A binder for this site on a STAS/SEC14 domain-containing protein from Bacteroidota faces a mixed chemical problem. Hydrophobic side chains lie among polar groups, charges and exposed loop backbone, so covering the greasy patches risks cutting their polar neighbours off from water. Every structure and effect on binding described here is computed, not measured.

Target sequence: MSTVVSQAEKVTIKEQTDVQAAMITFHGSLKSEEYRAAMLSNYDLCQQPHIKNWLQNNTDAGVLSLDDQKWVSENLIPKAAQEVEKIAVVVSKDVFRKFAAKNILDKQKGKLNFQYFNNLEDAKAWLKA

Starting binder sequence: SSPQELSQKVQILLTLAFFVPPSRKPAVDKALSDVNRAPEDEKVVRGLEDLIKEHIEMIRRAQ

Here is the predicted structure of the unmutated complex.
Amino acid sequence: MSTVVSQAEKVTIKEQTDVQAAMITFHGSLKSEEYRAAMLSNYDLCQQPHIKNWLQNNTDAGVLSLDDQKWVSENLIPKAAQEVEKIAVVVSKDVFRKFAAKNILDKQKGKLNFQYFNNLEDAKAWLKA
Amino acid sequence: SSPQELSQKVQILLTLAFFVPPSRKPAVDKALSDVNRAPEDEKVVRGLEDLIKEHIEMIRRAQ
């Protein structure tokens, strides 16, 4: 079951109850202000006690400025990681293959529960585990 | 690469840079600075990509 929390032209935020996730989905490129507001809204949703996970669908995401990409990696991910048990990010199949990112994260035994996937079904399966 | 694919590549590279060990941080930070100045330049992005892939290869060999 999913419940739409916010719907805009280029970004949707849902609760994905079956995986206890705040799910954010991007379609195309957003202005910095809109992008950061959407990411912070999904972060706020993660603070609810029934939300355990962050699920991000970037399959159709557009171009981000470098400043926004740095803001995500330096500020948002560390904050979100403190609030959720797992972070799953779905990327295009082509990008996923080039980096073999799953192998790095699988072999990085430790405290980070962050993984990339090339499809939503695998991401959801991992979040349920 | 399309602009969307390049942007996703940069996003992944920035995130993976958190996983590099302290010994690799100086080289990775230099390459990150270069990407910061020219994120649309595929040659500059490839510089960071090559460093991250080198680290991935080292992990693979150590297993």

The binder has 63 residues in three helices. Helix 1 makes most of the contacts, reaching from target Val63 and Leu64 past Val95 and Phe99 to Leu105. Each variant introduces substitutions into the running best binder and is compared with it.

## Variant 1: E5Y

Binder Glu5, on helix 1, sits near the like charge of target Asp94. Tyrosine is predicted to be tolerated, with no clear gain, and is not kept. It rests against target Asp94, Val95 and Lys98, but trading a possible repulsion for this packing apparently matters little.

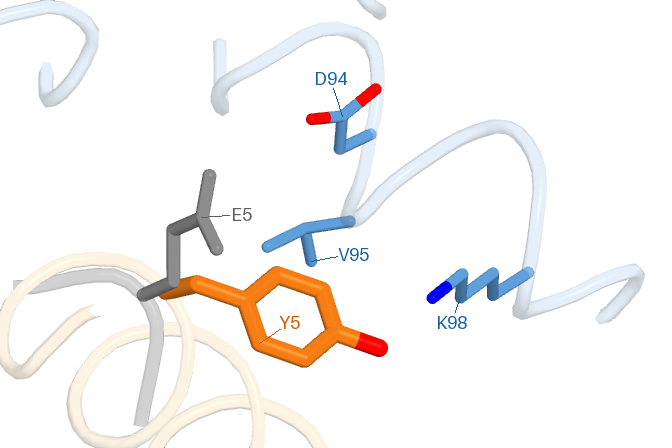
E5Y with target Asp94, Val95 and Lys98; close-ups show the old side chain in gray, the new in orange and target residues in blue. These views use one predicted model apiece and draw its polar contacts as dashes; the text goes by what most predictions agree on, which may be fewer bonds.

## Variant 2: N36Q+I59Y

Binder Asn36, on helix 2, touches target Leu66, while Ile59 on helix 3 has no stable partner on the target. Computed binding is about unchanged, and the pair is set aside. The glutamine still meets Leu66 and the tyrosine finds no lasting contact, which probably explains the tie.

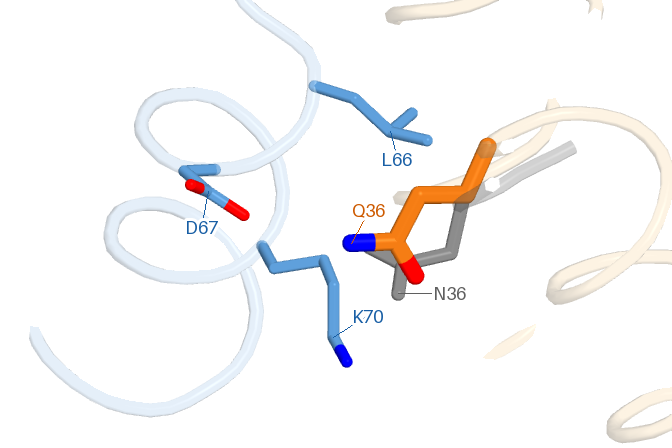
N36Q with target Leu66, Asp67 and Lys70.

## Variant 3: L13Q

Binder Leu13, on helix 1, lies against target Phe99. Glutamine is predicted to be damaging. The variant cannot be placed reliably, so its contacts are unknown, but an amide is plausibly a poorer partner than leucine for an aromatic ring.

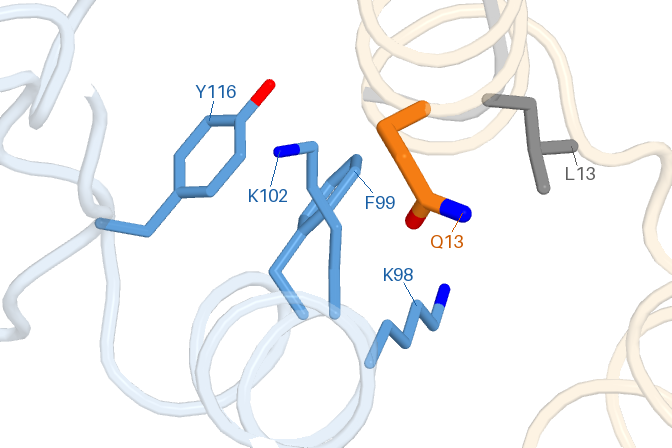
L13Q with target Lys98, Phe99, Lys102 and Tyr116.

## Variant 4: I12T

Binder Ile12 nestles among target Val91, Val95, Phe99 and Tyr116. With threonine, computed binding goes down and the binder's position becomes uncertain. A smaller, more polar side chain probably fills this hydrophobic cluster less well.

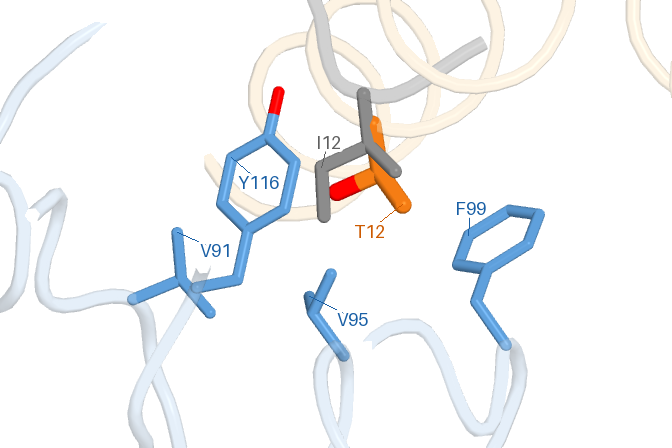
I12T, laid onto the earlier design's pose, with target Val91, Val95, Phe99 and Tyr116.

## Variant 5: P3L+I12Y

Binder Ile12 changes again within that cluster, together with Pro3, which grazes target Val63 from the start of helix 1. The pair is inferior by the score and yields no dependable complex. Tyrosine may be too bulky where threonine is too small, and both add a hydroxyl, though P3L could also be responsible.

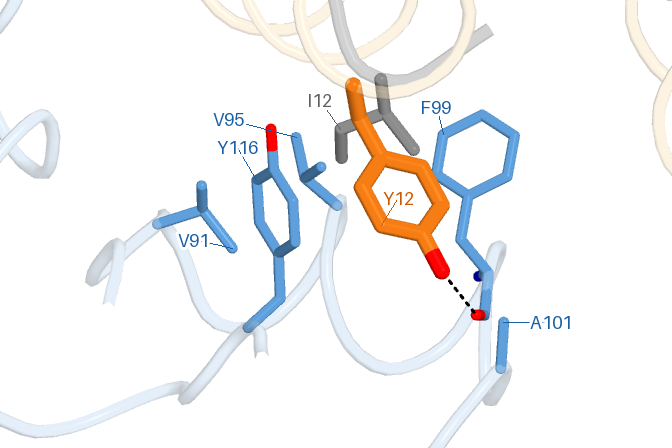
I12Y with target Val91, Val95, Phe99, Ala101 and Tyr116.

## Variant 6: P3Y

Binder Pro3, with its faint contact to target Val63, now changes alone. The modelled interaction gets weaker, and no trustworthy arrangement emerges. So slight a contact does not explain the loss; proline may instead help define the start of the helix.

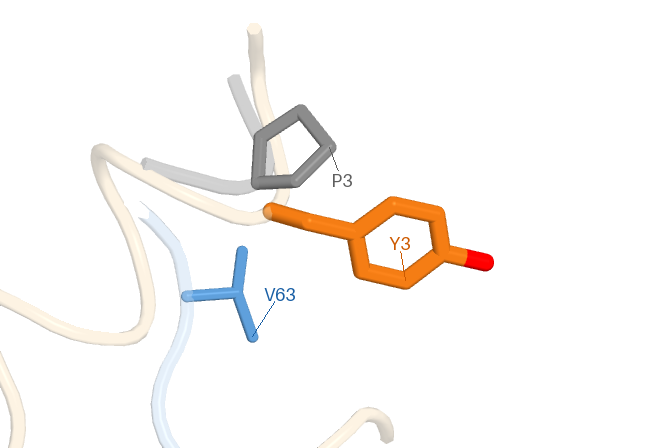
P3Y, laid onto the earlier design's pose, with target Val63.

## Variant 7: F19E

At the far end of helix 1, binder Phe19 leans on target Leu105. Glutamate is predicted to be damaging, and the geometry of the complex is left in doubt. A carboxylate is costly to strip of water and likely makes a poor neighbour for leucine.

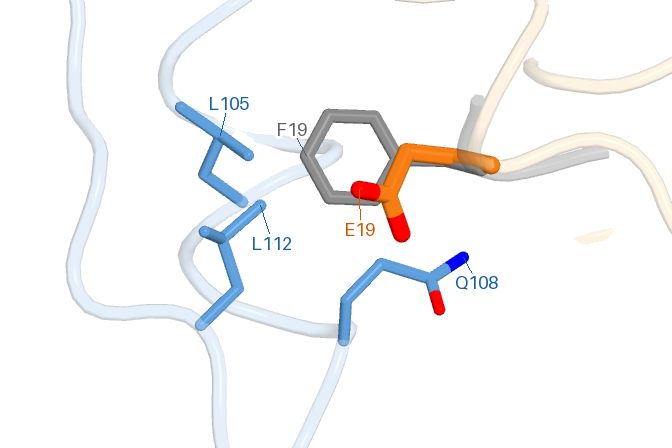
F19E, laid onto the earlier design's pose, with target Leu105, Gln108 and Leu112.

## Variant 8: F18E

The adjacent binder Phe18 covers target Ser73 and Glu74. Here glutamate is predicted to be tolerated, although it does not displace the running best. It hydrogen bonds to Ser73 and the backbone of Glu74, while binder Leu16 loses touch with target Ile104. These polar partners may compensate for the missing ring.

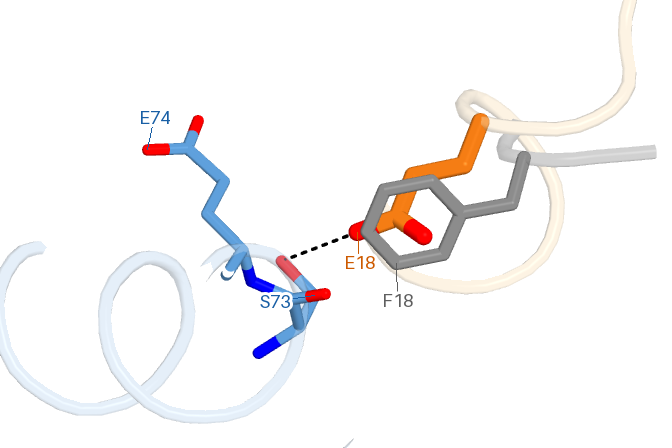
F18E with target Ser73 and Glu74.

## Variant 9: Q4R+L14K

On helix 1, binder Gln4 brushes target Ala61 and Gly62, and binder Leu14 rests on target Gln69. Computed binding goes down, without a reliable placement. The new lysine might be repelled by target Lys70, but its effect cannot be separated from the arginine's.

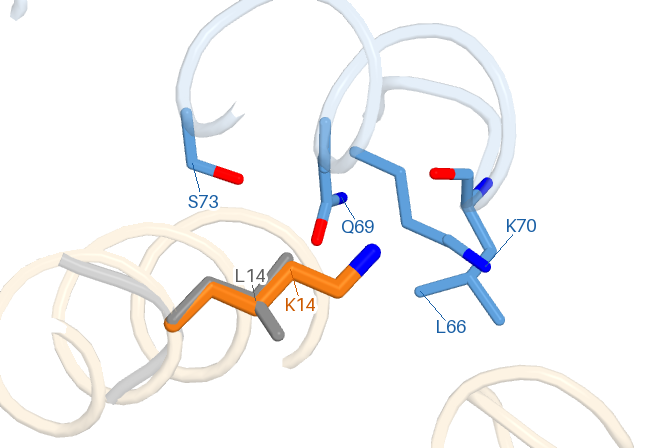
L14K, laid onto the earlier design's pose, with target Leu66, Gln69, Lys70 and Ser73.

## Variant 10: L16F+E49Q

Binder Leu16, on helix 1, touches target Ile104, and binder Glu49, on helix 3, touches target Phe99. The variant is inferior by the score, and its structure is too uncertain to read. Crowding by the ring could be the cause, as could losing a negative charge near target Lys98.

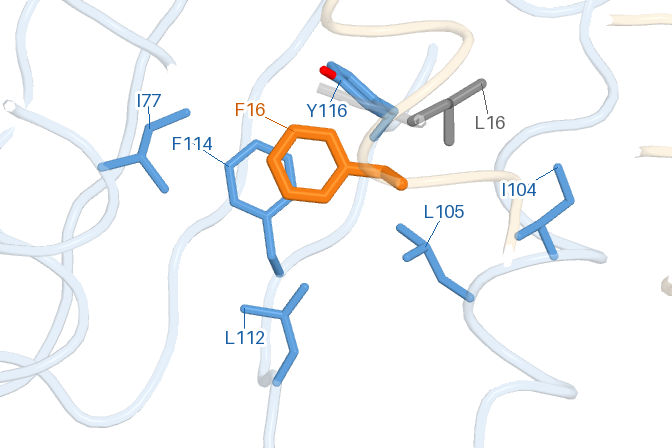
L16F, laid onto the earlier design's pose, with target Ile77, Ile104, Leu105, Leu112, Phe114 and Tyr116.

## Variant 11: F18L+H55F

Binder Phe18 lies over target Ser73 and Glu74, whereas His55, on binder helix 3, makes no persistent target contact. The modelled interaction gets much stronger, and this variant becomes the running best.

Binder Leu18 and Thr15 now both reach target Ile77. Binder Gln8 gains packing against target Val91 and a further hydrogen bond to target Ser92. In exchange, binder Ile12 leaves target Val91 and Val95, and binder Leu13 leaves target Phe99. Leucine may let helix 1 settle differently, while Phe55, still without a steady target partner, may act within the binder. Neither substitution can be credited alone.

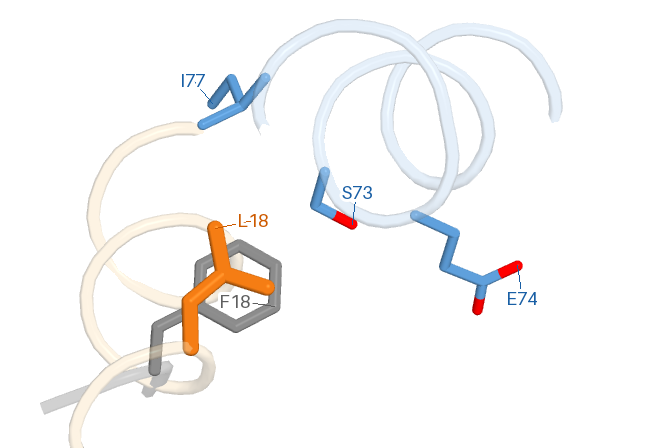
F18L with target Ser73, Glu74 and Ile77.

## Variant 12: Q8I

Binder Gln8 hydrogen bonds to the backbone of target Asn58 and Ser92 and to the Ser92 side chain, while touching Val91 and Val95. With isoleucine, computed binding goes down sharply. The valine contacts survive but the hydrogen bonds vanish, suggesting that the amide anchors the helix in a way that packing cannot replace.

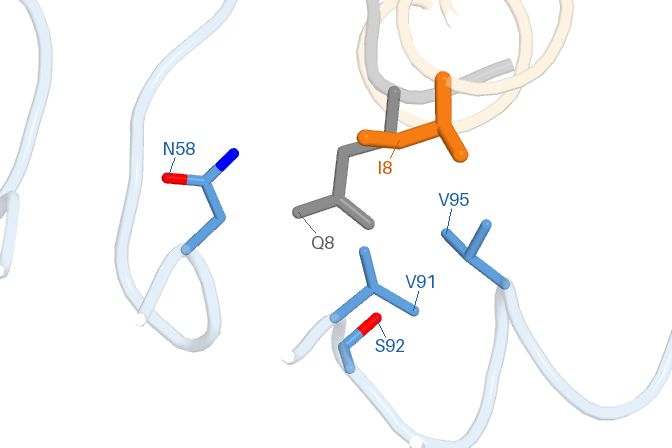
Q8I with target Asn58, Val91, Ser92 and Val95.

## Variant 13: V10T

Binder Val10, midway along helix 1, sits against target Gln69. Threonine is predicted to be advantageous and joins the running best. It hydrogen bonds to Gln69, and binder Leu18 gains contact with target Ser73. The likely benefit is that threonine keeps valine's branched shape while offering the amide a hydroxyl.

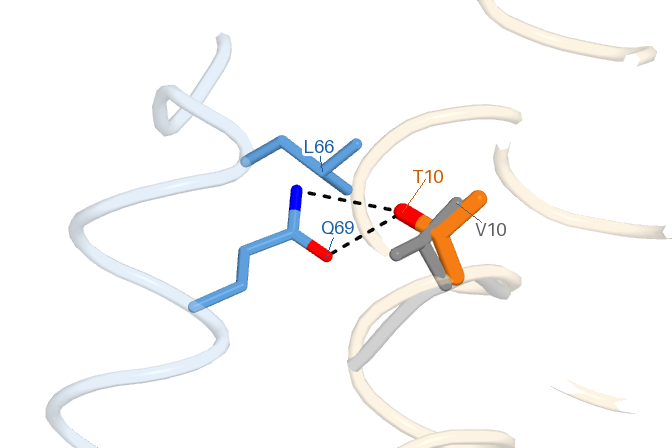
V10T with target Leu66 and Gln69.

## Variant 14: P3E+S7Q

Binder Pro3 skims target Val63; binder Ser7 rests on the same valine and hydrogen bonds to the backbone of target Leu64. The pair is far inferior by the score. Both new side chains touch Val63, and the glutamine also reaches target Leu64 and Gln69, but the backbone bond is gone. Binder Gln11 loses Leu64 too. These losses may outweigh new hydrogen bonds from binder Gln4 to the target backbone, though removing the proline could contribute.

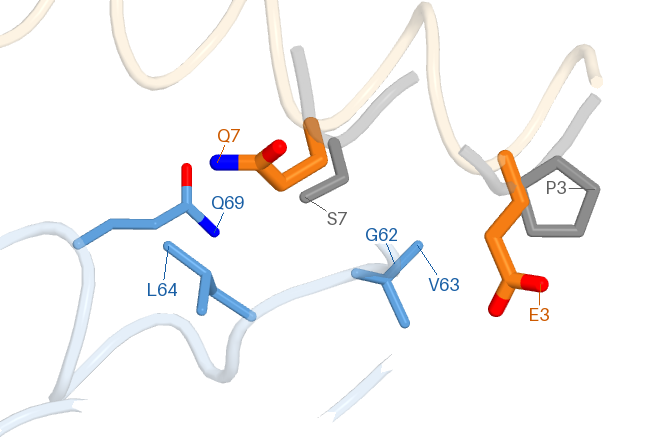
S7Q and P3E with target Gly62, Val63, Leu64 and Gln69.

## Variant 15: T10I+K53F

Binder Thr10 hydrogen bonds to target Gln69, and binder Lys53, on helix 3, lies along target Phe99. The modelled interaction gets much weaker. Isoleucine touches Gln69 without bonding to it, while phenylalanine meets target Lys98 and Phe99. The lost hydroxyl is a plausible cause, but K53F may share the blame.

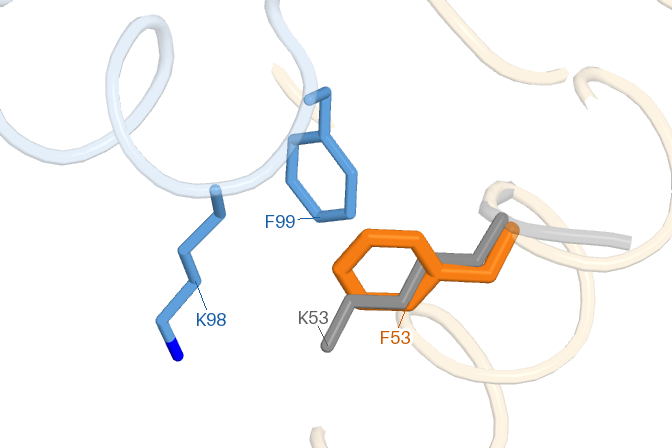
K53F with target Lys98 and Phe99.

## Variant 16: S7V+E49S

Binder Ser7 bonds to the backbone of target Leu64. In the running best, binder Glu49 touches target Phe99 and forms a salt bridge with target Lys98. Replacing both is predicted to be severely damaging. Valine packs against target Val63 and Leu64 and serine keeps the Phe99 contact, but binder Gln11 again loses Leu64. The hydrogen bond and the salt bridge both disappear, and either loss could account for the drop.

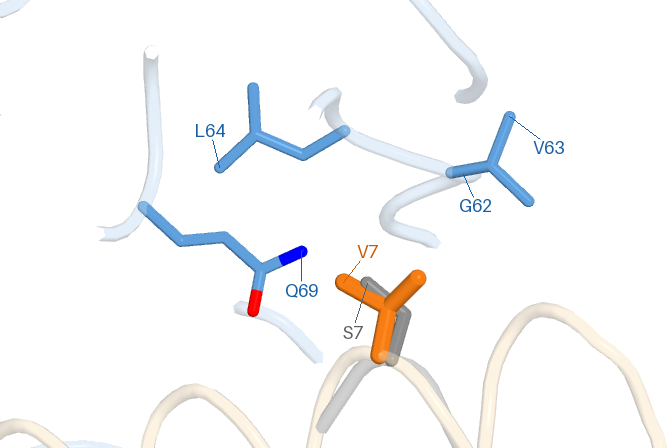
S7V with target Gly62, Val63, Leu64 and Gln69.

## Variant 17: Q11L

Binder Gln11 contacts target Leu64 and Gln69, and its backbone hydrogen bonds to the latter. With leucine, computed binding goes down. The backbone bond remains, but the side chain trades Leu64 for target Val72, and binder Gln8 loses its bond to the side chain of target Ser92. Glutamine may therefore help position its neighbour one turn away.

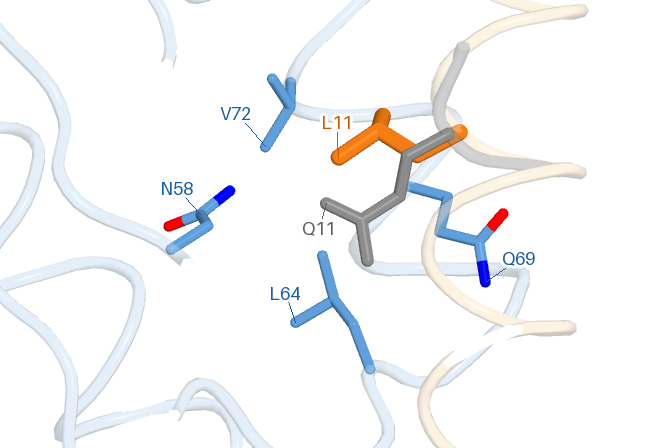
Q11L with target Asn58, Leu64, Gln69 and Val72.

## Variant 18: T10I+F19Y

Binder Thr10 bonds to target Gln69, and binder Phe19 rests on target Leu105. This variant is markedly inferior by the score. Isoleucine again offers only packing, and tyrosine leaves Leu105 for glancing contact with target Leu112 and Phe114. Both variants carrying T10I fare badly, which implicates the lost hydrogen bond, although neither isolates it.

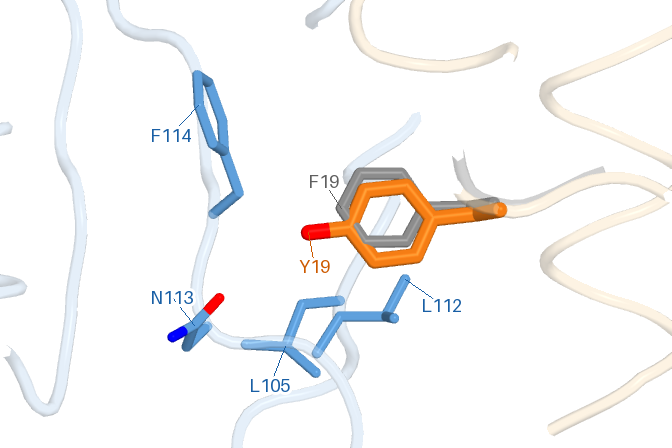
F19Y with target Leu105, Leu112, Asn113 and Phe114.

## The resulting design and its lessons

The overall best is variant 13, which carries V10T+F18L+H55F. It is predicted to bind far better than the starting design, and its interface is modelled with confidence.

Final binder sequence: SSPQELSQKTQILLTLALFVPPSRKPAVDKALSDVNRAPEDEKVVRGLEDLIKEFIEMIRRAQ

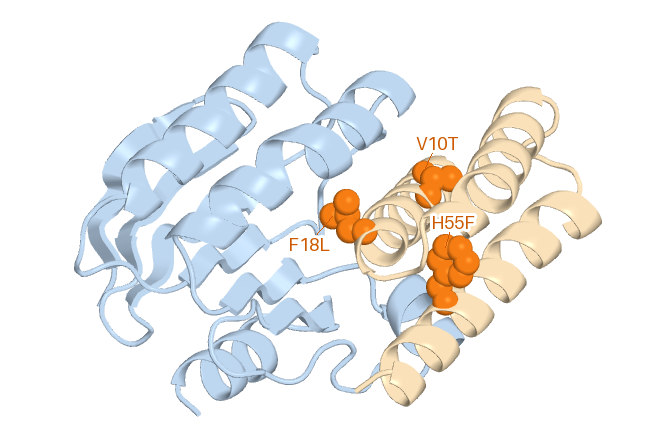
The whole final complex, with the target in pale blue, the binder in pale orange and side chains that differ from the start as orange spheres.

The predictions favor a binder whose first helix carries precisely placed polar groups: Gln8 for target Asn58 and Ser92, Thr10 for target Gln69, Gln11 against target Leu64 and Gln69, and probably a small Ser7 for the Leu64 backbone.

Further along, they favor hydrophobic side chains: binder Ile12 against target Tyr116, leucine at binder position 13, and binder Phe19 on target Leu105. Binder Leu18, beside target Ile77, is favored in combination with binder Phe55. Binder Pro3 is worth keeping, as perhaps is Glu49 for its salt bridge to target Lys98.

The predictions argue against replacing the polar anchors with hydrophobic side chains, and against making binder positions 12, 13 or 19 more polar. On this target, extra packing appears to be a poor trade for a well-placed hydrogen bond.